Side-chain replacements in a nanobody against a topoisomerase I zinc-finger domain

The starting design is a 116-residue nanobody modelled against the C-terminal zinc-finger domain of DNA topoisomerase I from Vibrionaceae. All structures and binding outcomes here are computed, not measured.

Target sequence: MFIGCESYPECHYIAHMDEEQPQKQIACPACSKGNLVERKSRYGKVFHACDSYPKCDFALNTEPVEGECQECGFKLLTKKKSGLVCADRKCQAVQK

Starting nanobody: EVQLVESGGGLVQAGGSLRLFCAASGFTLSYYDMAWLRQAPGKRREWVALIDDDGDTYYADSVKDRFTISRDNAKNTVSLQMNSLKPEDTAIYFCARLWPSRVDLWGQGTQVTVSS

Here is the predicted structure of the unmutated complex.
């Protein structure tokens, strides 16, 4: 009897709090088709992942920052306690 | 070969302390969040502590203020200091690598037994 209710206002398909964060669109540096979206792990930690998952599994554990790595040319940086760092796991060069 | 190897488990009296170590090989530890999980007989595996790649720490309520996770990126190791141990802390303890928020590599586990 609530199943057939199209929806008074609190029907859950109207309350889509799980949609991507719409604030800043940062293109996924690993593929040309996705954007990075903010997600929350089961442990409560915020991370960022390509919205084309699972076709693209690029992810970052810290805040993405638009920019190009001075060392390797990778087109994304990330903000860490040490400063801005290349978002490529294989590089991680600290930027000036 | 990519692997995690735990050590430091053993038998300890209630109220005692134990330090577990996890050695990573085949990959650079500093790129990853790392965690300890544990599994007691007949129970599901539960998370214990997490340390992120930036050094921030997170703990399960049952071990908060008694356990301390730390990492040594220069030695490529993670450790778990366990103080004020209780019989209910008895379990196999597993080191785990996370990416991004899922375990993608497990250690073999090390047994910790806390006697009353």
């Amino acid at each position: 009897m609530f199943i057939g209710c199209e929806s008074y206002p609190e029907c859950h398909y109207i309350a889509h709090m799980d949609e991507e964060q719409p604030q800043k669109q940062i293109a996924c540096p690993a593929c040309s088709k996705g954007n990075l979206v903010e997600r929350k792990s089961r442990y409560g930690k915020v991370f960022h992942a390509c919205d084309s998952y699972p076709k693209c599994d690029f992810a970052l554990n810290t805040e993405p920052v638009e920019g190009e790595c001075q060392e390797c040319g990778f087109k994304l940086l990330t903000k860490k306690k040490s400063g801005l760092v290349c978002a490529d796991r294989k590089c991680q060069a600290v930027q000036k | 070969e990519v692997q995690l190897v735990e050590s430091g488990g053993g038998l300890v009296q209630a109220g005692g302390s134990l330090r577990l170590f996890c050695a990573a090989s085949g990959f650079t530890l500093s790129y990853y969040d790392m965690a300890w999980l544990r599994q007691a007989p007949g129970k599901r595996r539960e998370w214990v502590a997490l340390i992120d790649d930036d050094g921030d720490t997170y703990y399960a309520d049952s071990v908060k203020d008694r356990f301390t996770i730390s990492r040594d990126n220069a030695k490529n190791t993670v450790s778990l200091q366990m103080n004020s141990l209780k019989p209910e802390d008895t379990a196999i303890y597993f080191c785990a690598r996370l990416w991004p928020s899922r375990v993608d590599l497990w250690g073999q586990g090390t047994q910790v037994t806390v006697s009353s």

Numbering runs sequentially along each chain rather than following an antibody scheme. In the binder's CDR1 loop, Tyr31, Tyr32 and Asp33 meet target Gln92, Arg89, Lys45 and Asn61. The aspartates of CDR2 face target Lys45, Lys80 and Lys81, while binder Trp47 and Leu50 rest against target Tyr43. CDR3 covers a patch including target Phe47, Ala59 and Arg89. Each variant is made from, and compared with, the best design so far, called the parent.

What does Tyr58→Arg in the binder's CDR2 do?

Prediction: The variant is level with the parent by the score and is not kept. Tyrosine only grazes target Lys45, and arginine just brushes target Tyr43, Gly44 and Lys45, so one marginal contact seems to replace another.

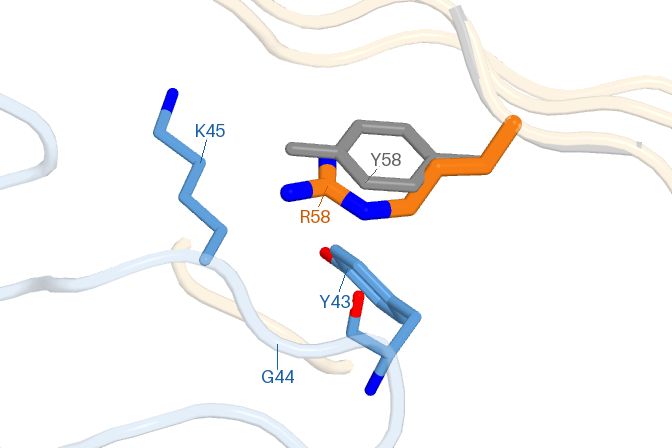
Tyr58→Arg, with the old binder laid onto the new pose, shows the old side chain in gray, the new in orange, and target Tyr43, Gly44 and Lys45 in blue. These views use one predicted model apiece and draw its polar contacts as dashes; the text counts only contacts that most of the models share.

How does Pro100→Val in CDR3 fare?

Prediction: It is far superior by the score and becomes the parent. Valine keeps proline's contacts with target Phe47 and Ala59 and also reaches Leu60 and Asn61. Its branched, nonpolar side chain probably fits this largely hydrophobic patch more fully. Elsewhere, binder Tyr58 gains target Gly44 and binder Trp99 trades target Ala59 for Gln92, while binder Asp33 loses its salt bridge to target Lys45.

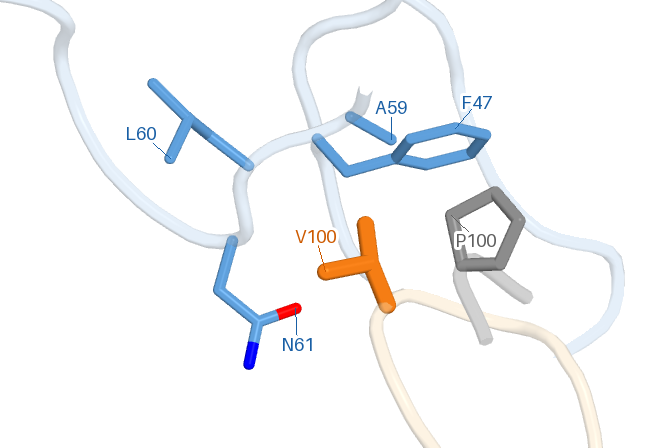
Pro100→Val is shown with target Phe47, Ala59, Leu60 and Asn61.

What follows from Tyr32→Arg in CDR1?

Prediction: By the score, this variant is inferior. Tyrosine lightly touches target Arg89, whereas arginine brings a second positive charge near it, so repulsion is a likely cause. The salt bridge from binder Asp56 to target Lys81 also disappears.

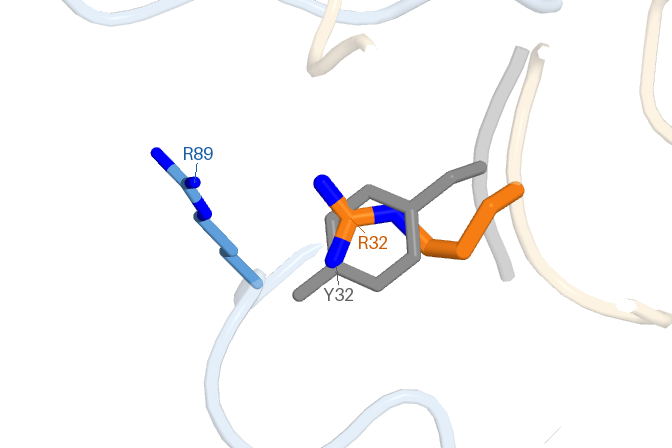
Tyr32→Arg appears beside target Arg89.

How does Trp99→Gln in CDR3 compare with the parent?

Prediction: It is inferior by the score. Tryptophan lies against target Arg89 and Gln92, but glutamine hardly reaches that arginine, which also loses its salt bridge to binder Asp104. A broad aromatic ring suits arginine's flat, charged end, and a small amide probably cannot stand in for it.

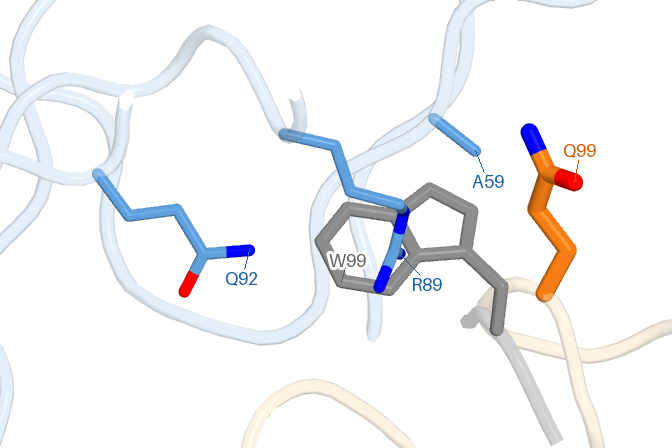
Trp99→Gln is drawn with target Ala59, Arg89 and Gln92.

What happens with Asp33→Thr in CDR1?

Prediction: The replacement is inferior by the score. Both side chains hydrogen-bond to target Asn61, so the contacts do not explain the difference. Aspartate's negative charge may help near the target's lysines even without a direct salt bridge.

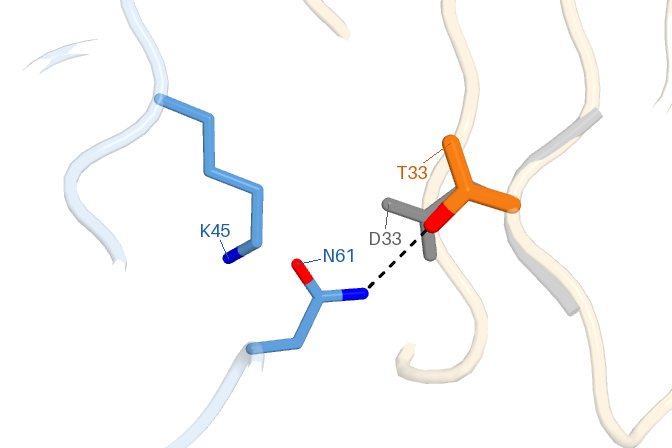
Asp33→Thr is shown with target Lys45 and Asn61.

And what of Asp33→Gln at the same position?

Prediction: This one is far inferior by the score. Glutamine keeps the hydrogen bond to target Asn61 and adds packing there, but binder Tyr31 and Tyr58 lose their respective contacts with target Gln92 and Gly44. Like threonine, it removes the charge, and its extra length may also disturb the surrounding fit.

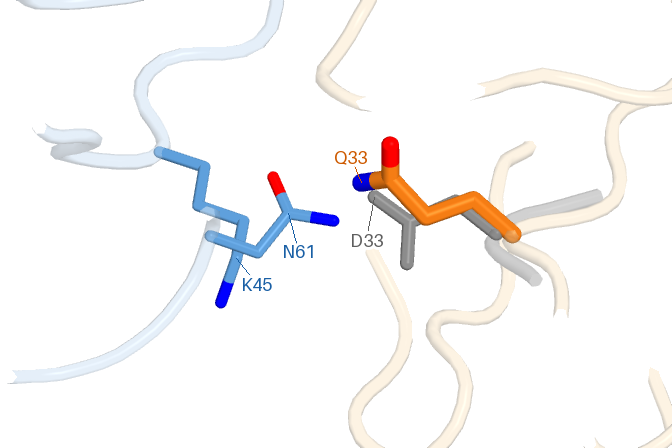
Target Lys45 and Asn61 accompany Asp33→Gln.

What is the effect of Tyr31→Phe in CDR1?

Prediction: The two designs are comparable by the score, and the parent stays. Either ring rests on target Gln92, although the binder settles differently. The tyrosine hydroxyl therefore appears to contribute little.

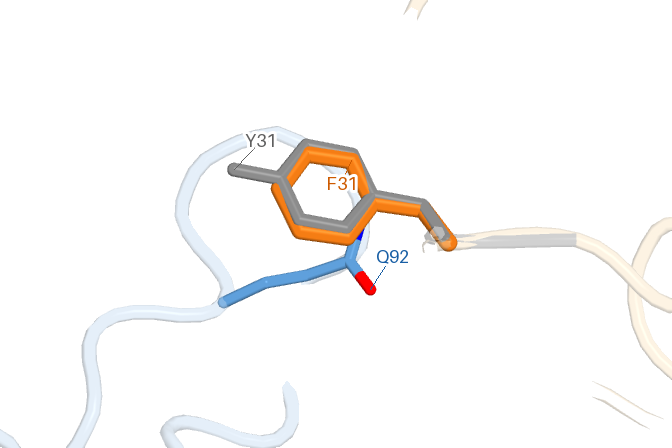
Tyr31→Phe is shown by target Gln92, with the old binder laid onto the new pose.

Where does Asp53→Tyr in CDR2 leave the design?

Prediction: It is far inferior by the score. Aspartate forms a salt bridge with target Lys80, while the tyrosine variant cannot be placed reliably on the target. Losing the charge pair and adding a bulky ring are both plausible causes, but there are no dependable new contacts to tell them apart.

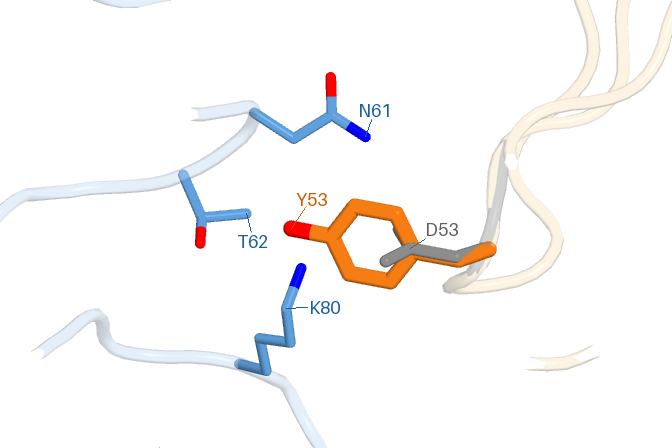
Asp53→Tyr, laid onto the parent's pose, is shown with target Asn61, Thr62 and Lys80.

How does Asp54→Glu in CDR2 turn out?

Prediction: Superior by the score, this variant becomes the parent. Aspartate already lies against target Lys81 and hydrogen-bonds to it through the binder's backbone. In an adjusted pose, glutamate keeps both contacts, reaches target Lys80 and adds a hydrogen bond to the target backbone at Lys81. The extra methylene seems to supply useful reach while preserving the negative charge.

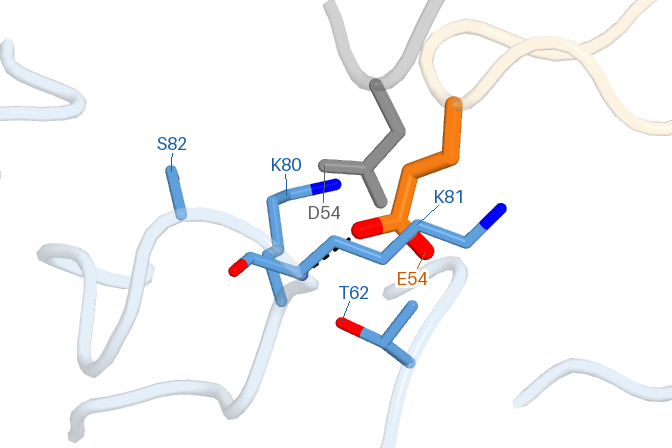
Asp54→Glu appears with target Thr62, Lys80, Lys81 and Ser82.

What does Val103→Leu in CDR3 do?

Prediction: By the score it is about equal to the parent, which is retained. Neither side chain touches the target consistently, which may explain the tolerance. The binder moves and its Asp53 gains a hydrogen bond to target Asn61, without evident benefit.

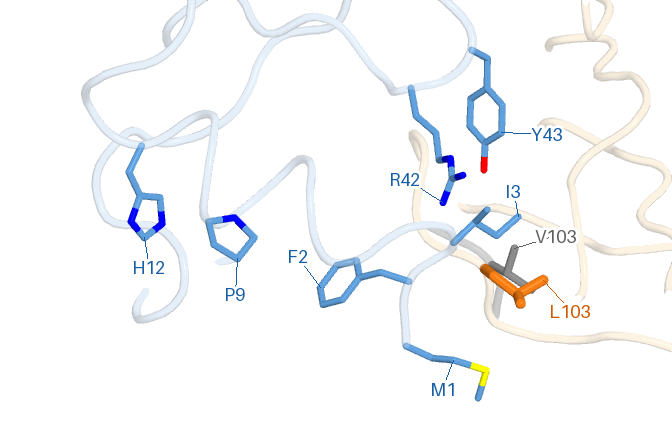
Val103→Leu is drawn with target residues including Pro9, His12, Arg42 and Tyr43.

How does Tyr58→Glu in CDR2 fare?

Prediction: The variant is far inferior by the score. In this parent, tyrosine sits against target Gly44 and Lys45, whereas glutamate only skims target Tyr43. The binder is displaced, and its Arg102 loses a salt bridge to target Asp57. Arginine's earlier tolerance may mean that a large, flat side chain suffices, or that the position mattered less in the starting pose. A nearby target lysine does not guarantee that an acid will suit.

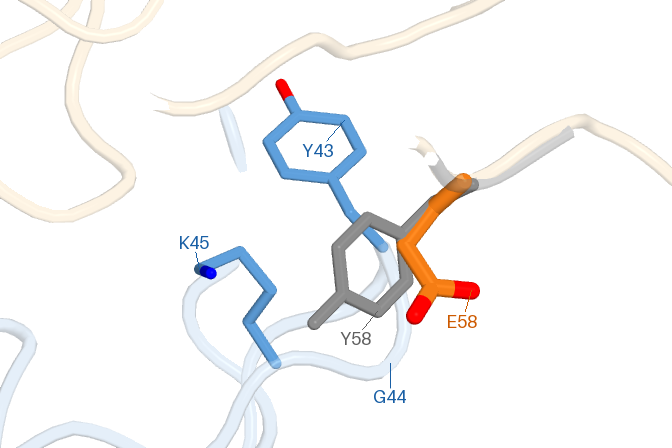
Tyr58→Glu is shown with target Tyr43, Gly44 and Lys45.

What comes of Leu50→Met in CDR2?

Prediction: It roughly ties with the parent by the score and is not carried forward. Methionine preserves leucine's contact with target Tyr43 and extends to Lys45, while the salt bridge between binder Arg102 and target Asp57 is lost. Either nonpolar side chain seems adequate beside the target's ring.

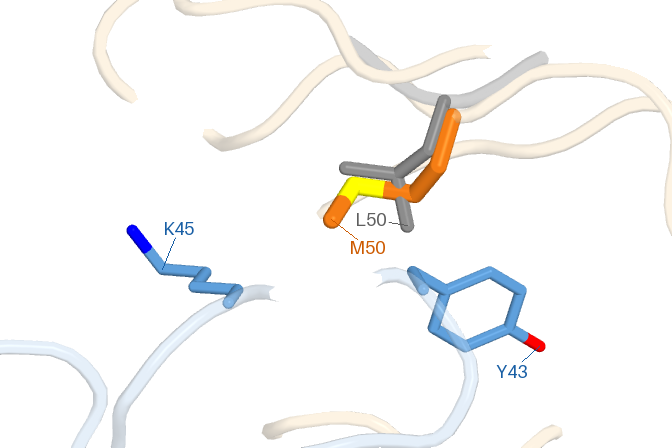
Target Tyr43 and Lys45 are drawn beside Leu50→Met.

How does Trp99→Asp in CDR3 compare?

Prediction: By the score, it is far inferior. Aspartate makes a salt bridge with target Arg89 in place of tryptophan's packing against that residue and Gln92. The binder repositions, and its Arg102 and Asp104 lose their salt bridges to target Asp57 and Arg89. The new charge pair apparently cannot repay those losses.

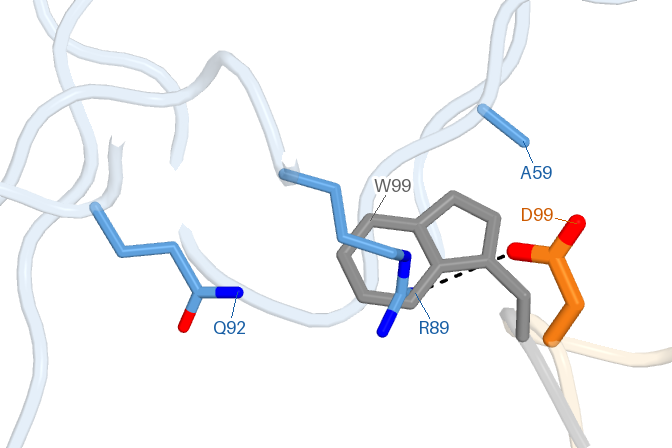
Trp99→Asp appears with target Ala59, Arg89 and Gln92.

What about Trp99→Tyr at the same site?

Prediction: It is inferior by the score. Tyrosine still lies against target Arg89 and adds a hydrogen bond to the backbone of target Ala59, but gives up target Gln92. Being aromatic seems insufficient, and the size or shape of tryptophan's double ring probably matters.

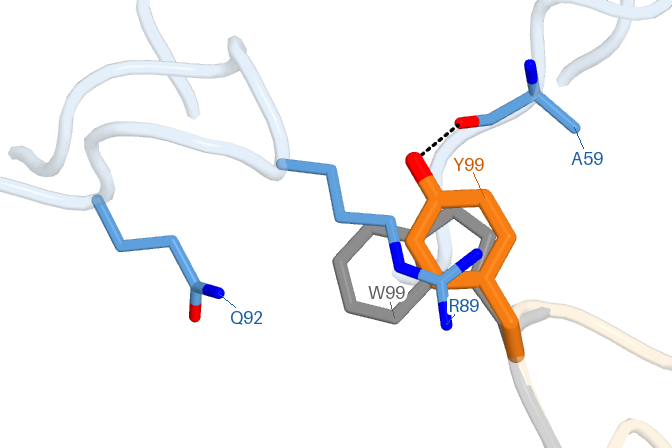
Trp99→Tyr is shown with target Ala59, Arg89 and Gln92.

What results from Tyr58→Asn + Trp99→Phe, in CDR2 and CDR3?

Prediction: The pair is far inferior by the score. In the parent, Tyr58 covers target Gly44 and Lys45, and Trp99 covers target Arg89 and Gln92. With both side chains made smaller, no trustworthy bound arrangement emerges. Lost surface is a reasonable guess, but neither replacement can be blamed alone.

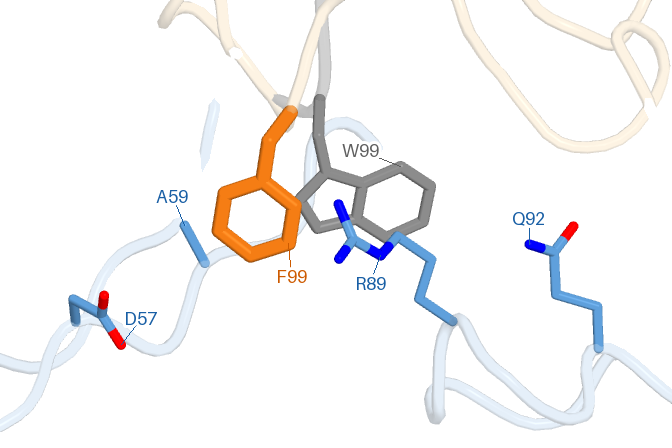
The Trp99→Phe replacement is drawn with target Asp57, Ala59, Arg89 and Gln92.

What results from Tyr31→Asn + Ser101→Ala, in CDR1 and CDR3?

Prediction: This variant is superior by the score, and both replacements pass into the new parent. Asparagine has only a glancing contact with target Gln92, where tyrosine rested, and alanine sits against target Phe47 as serine did. A methyl group may suit that ring better than a hydroxyl, but the contacts do not explain the gain, and neither replacement is tested alone.

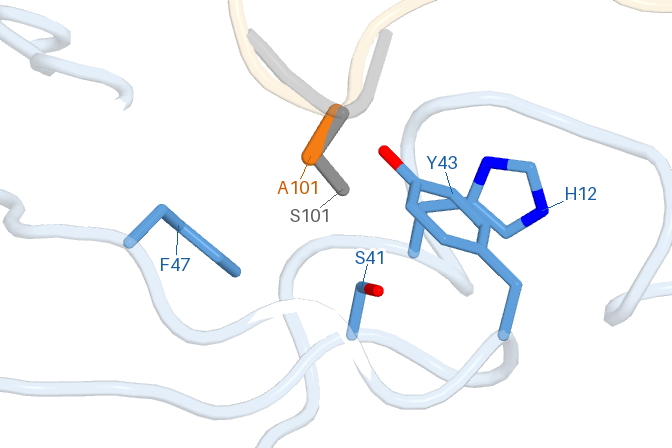
The Ser101→Ala replacement is shown with target His12, Ser41, Tyr43 and Phe47.

How does Trp99→Asp + Val103→Ile, both in CDR3, turn out?

Prediction: The combination is far inferior by the score. Aspartate again swaps ring packing for a salt bridge to target Arg89, the pose changes, and binder Asp104 loses its own bridge to that arginine. Isoleucine grazes target Tyr43, where valine had no lasting contact. Trp99→Asp is the likelier cause, given its earlier result alone.

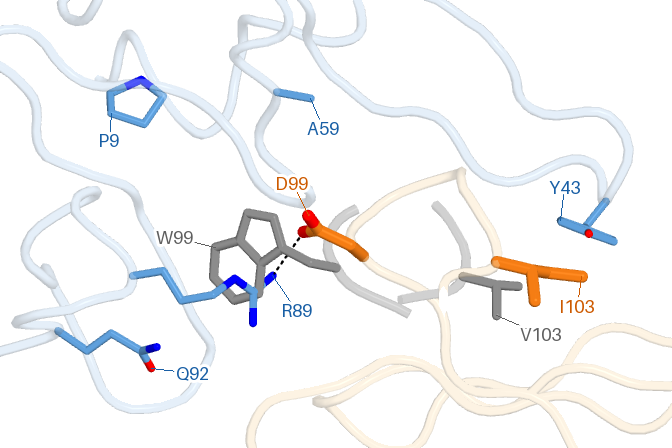
Trp99→Asp + Val103→Ile appears with target Pro9, Tyr43, Ala59, Arg89 and Gln92.

What is the effect of Ala101→Met in CDR3?

Prediction: Methionine is far inferior by the score. It keeps alanine's contact with target Phe47 and adds target Phe2, Ile3 and Lys45, including a backbone hydrogen bond with Ile3. However, binder Leu50 and Asp52 lose their packing against target Tyr43 and Lys45. The longer side chain may win new contacts at the expense of more valuable ones.

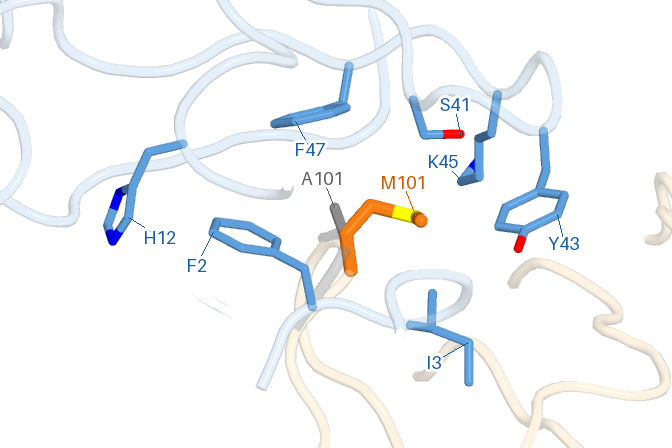
Ala101→Met is drawn with target residues including Phe2, Ile3, Tyr43, Lys45 and Phe47.

How does Asp52→Gln + Glu54→Asp, both in CDR2, fare?

Prediction: By the score the pair is far inferior, so the parent stands. Glutamine still touches target Lys45 but lacks aspartate's salt bridge to it. In the altered pose, binder Asp54 gains a salt bridge with target Lys81 but loses glutamate's hydrogen bond to that residue's backbone and its contact with target Lys80. Both replacements may contribute, since one removes a charge pair and the other reverses an earlier gain.

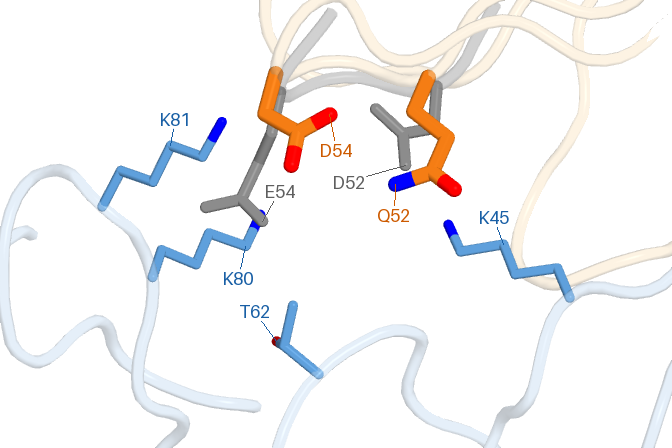
Asp52→Gln + Glu54→Asp is shown with target Lys45, Thr62, Lys80 and Lys81.

The best design overall carries Tyr31→Asn + Asp54→Glu + Pro100→Val + Ser101→Ala. It is far superior to the starting design by the score, and its interface is predicted with confidence.

Final nanobody: EVQLVESGGGLVQAGGSLRLFCAASGFTLSNYDMAWLRQAPGKRREWVALIDDEGDTYYADSVKDRFTISRDNAKNTVSLQMNSLKPEDTAIYFCARLWVARVDLWGQGTQVTVSS

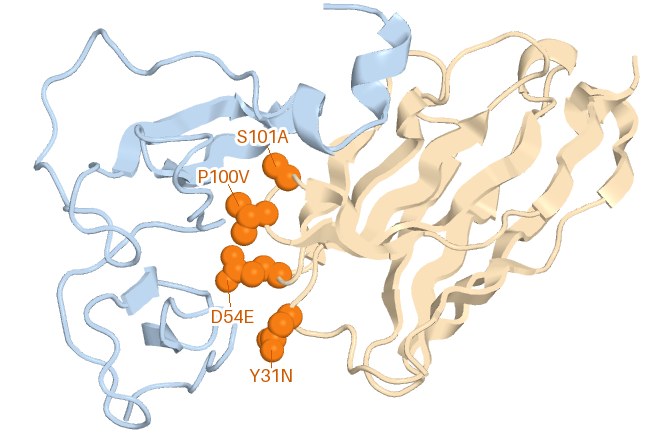
The whole final complex shows the target in pale blue and the binder in pale orange, with side chains that differ from the start as orange spheres.

For this target, the predictions favor a closely fitting, nonpolar stretch in CDR3. Binder Val100 spans target Phe47, Ala59, Leu60 and Asn61, position 101 stays small beside target Phe47, and Trp99 outperforms every alternative tried against target Arg89. Nearby, binder Arg102 and Asp104 pair with target Asp57 and Arg89, although neither is tested by replacement.

They also favor an acidic CDR2, with Asp52 facing target Lys45, Asp53 facing target Lys80, and Glu54 and the untested Asp56 reaching target Lys81. Binder Asp33 is preferred at target Asn61, while Tyr58 and a leucine or methionine at binder position 50 suit the surface around target Tyr43. Binder positions 31 and 103 are more forgiving. The predictions argue against removing the tested acids, placing a positive charge at 32, putting glutamate at 58, shrinking Trp99 or adding bulk at 101, even when the replacement makes a new contact of its own.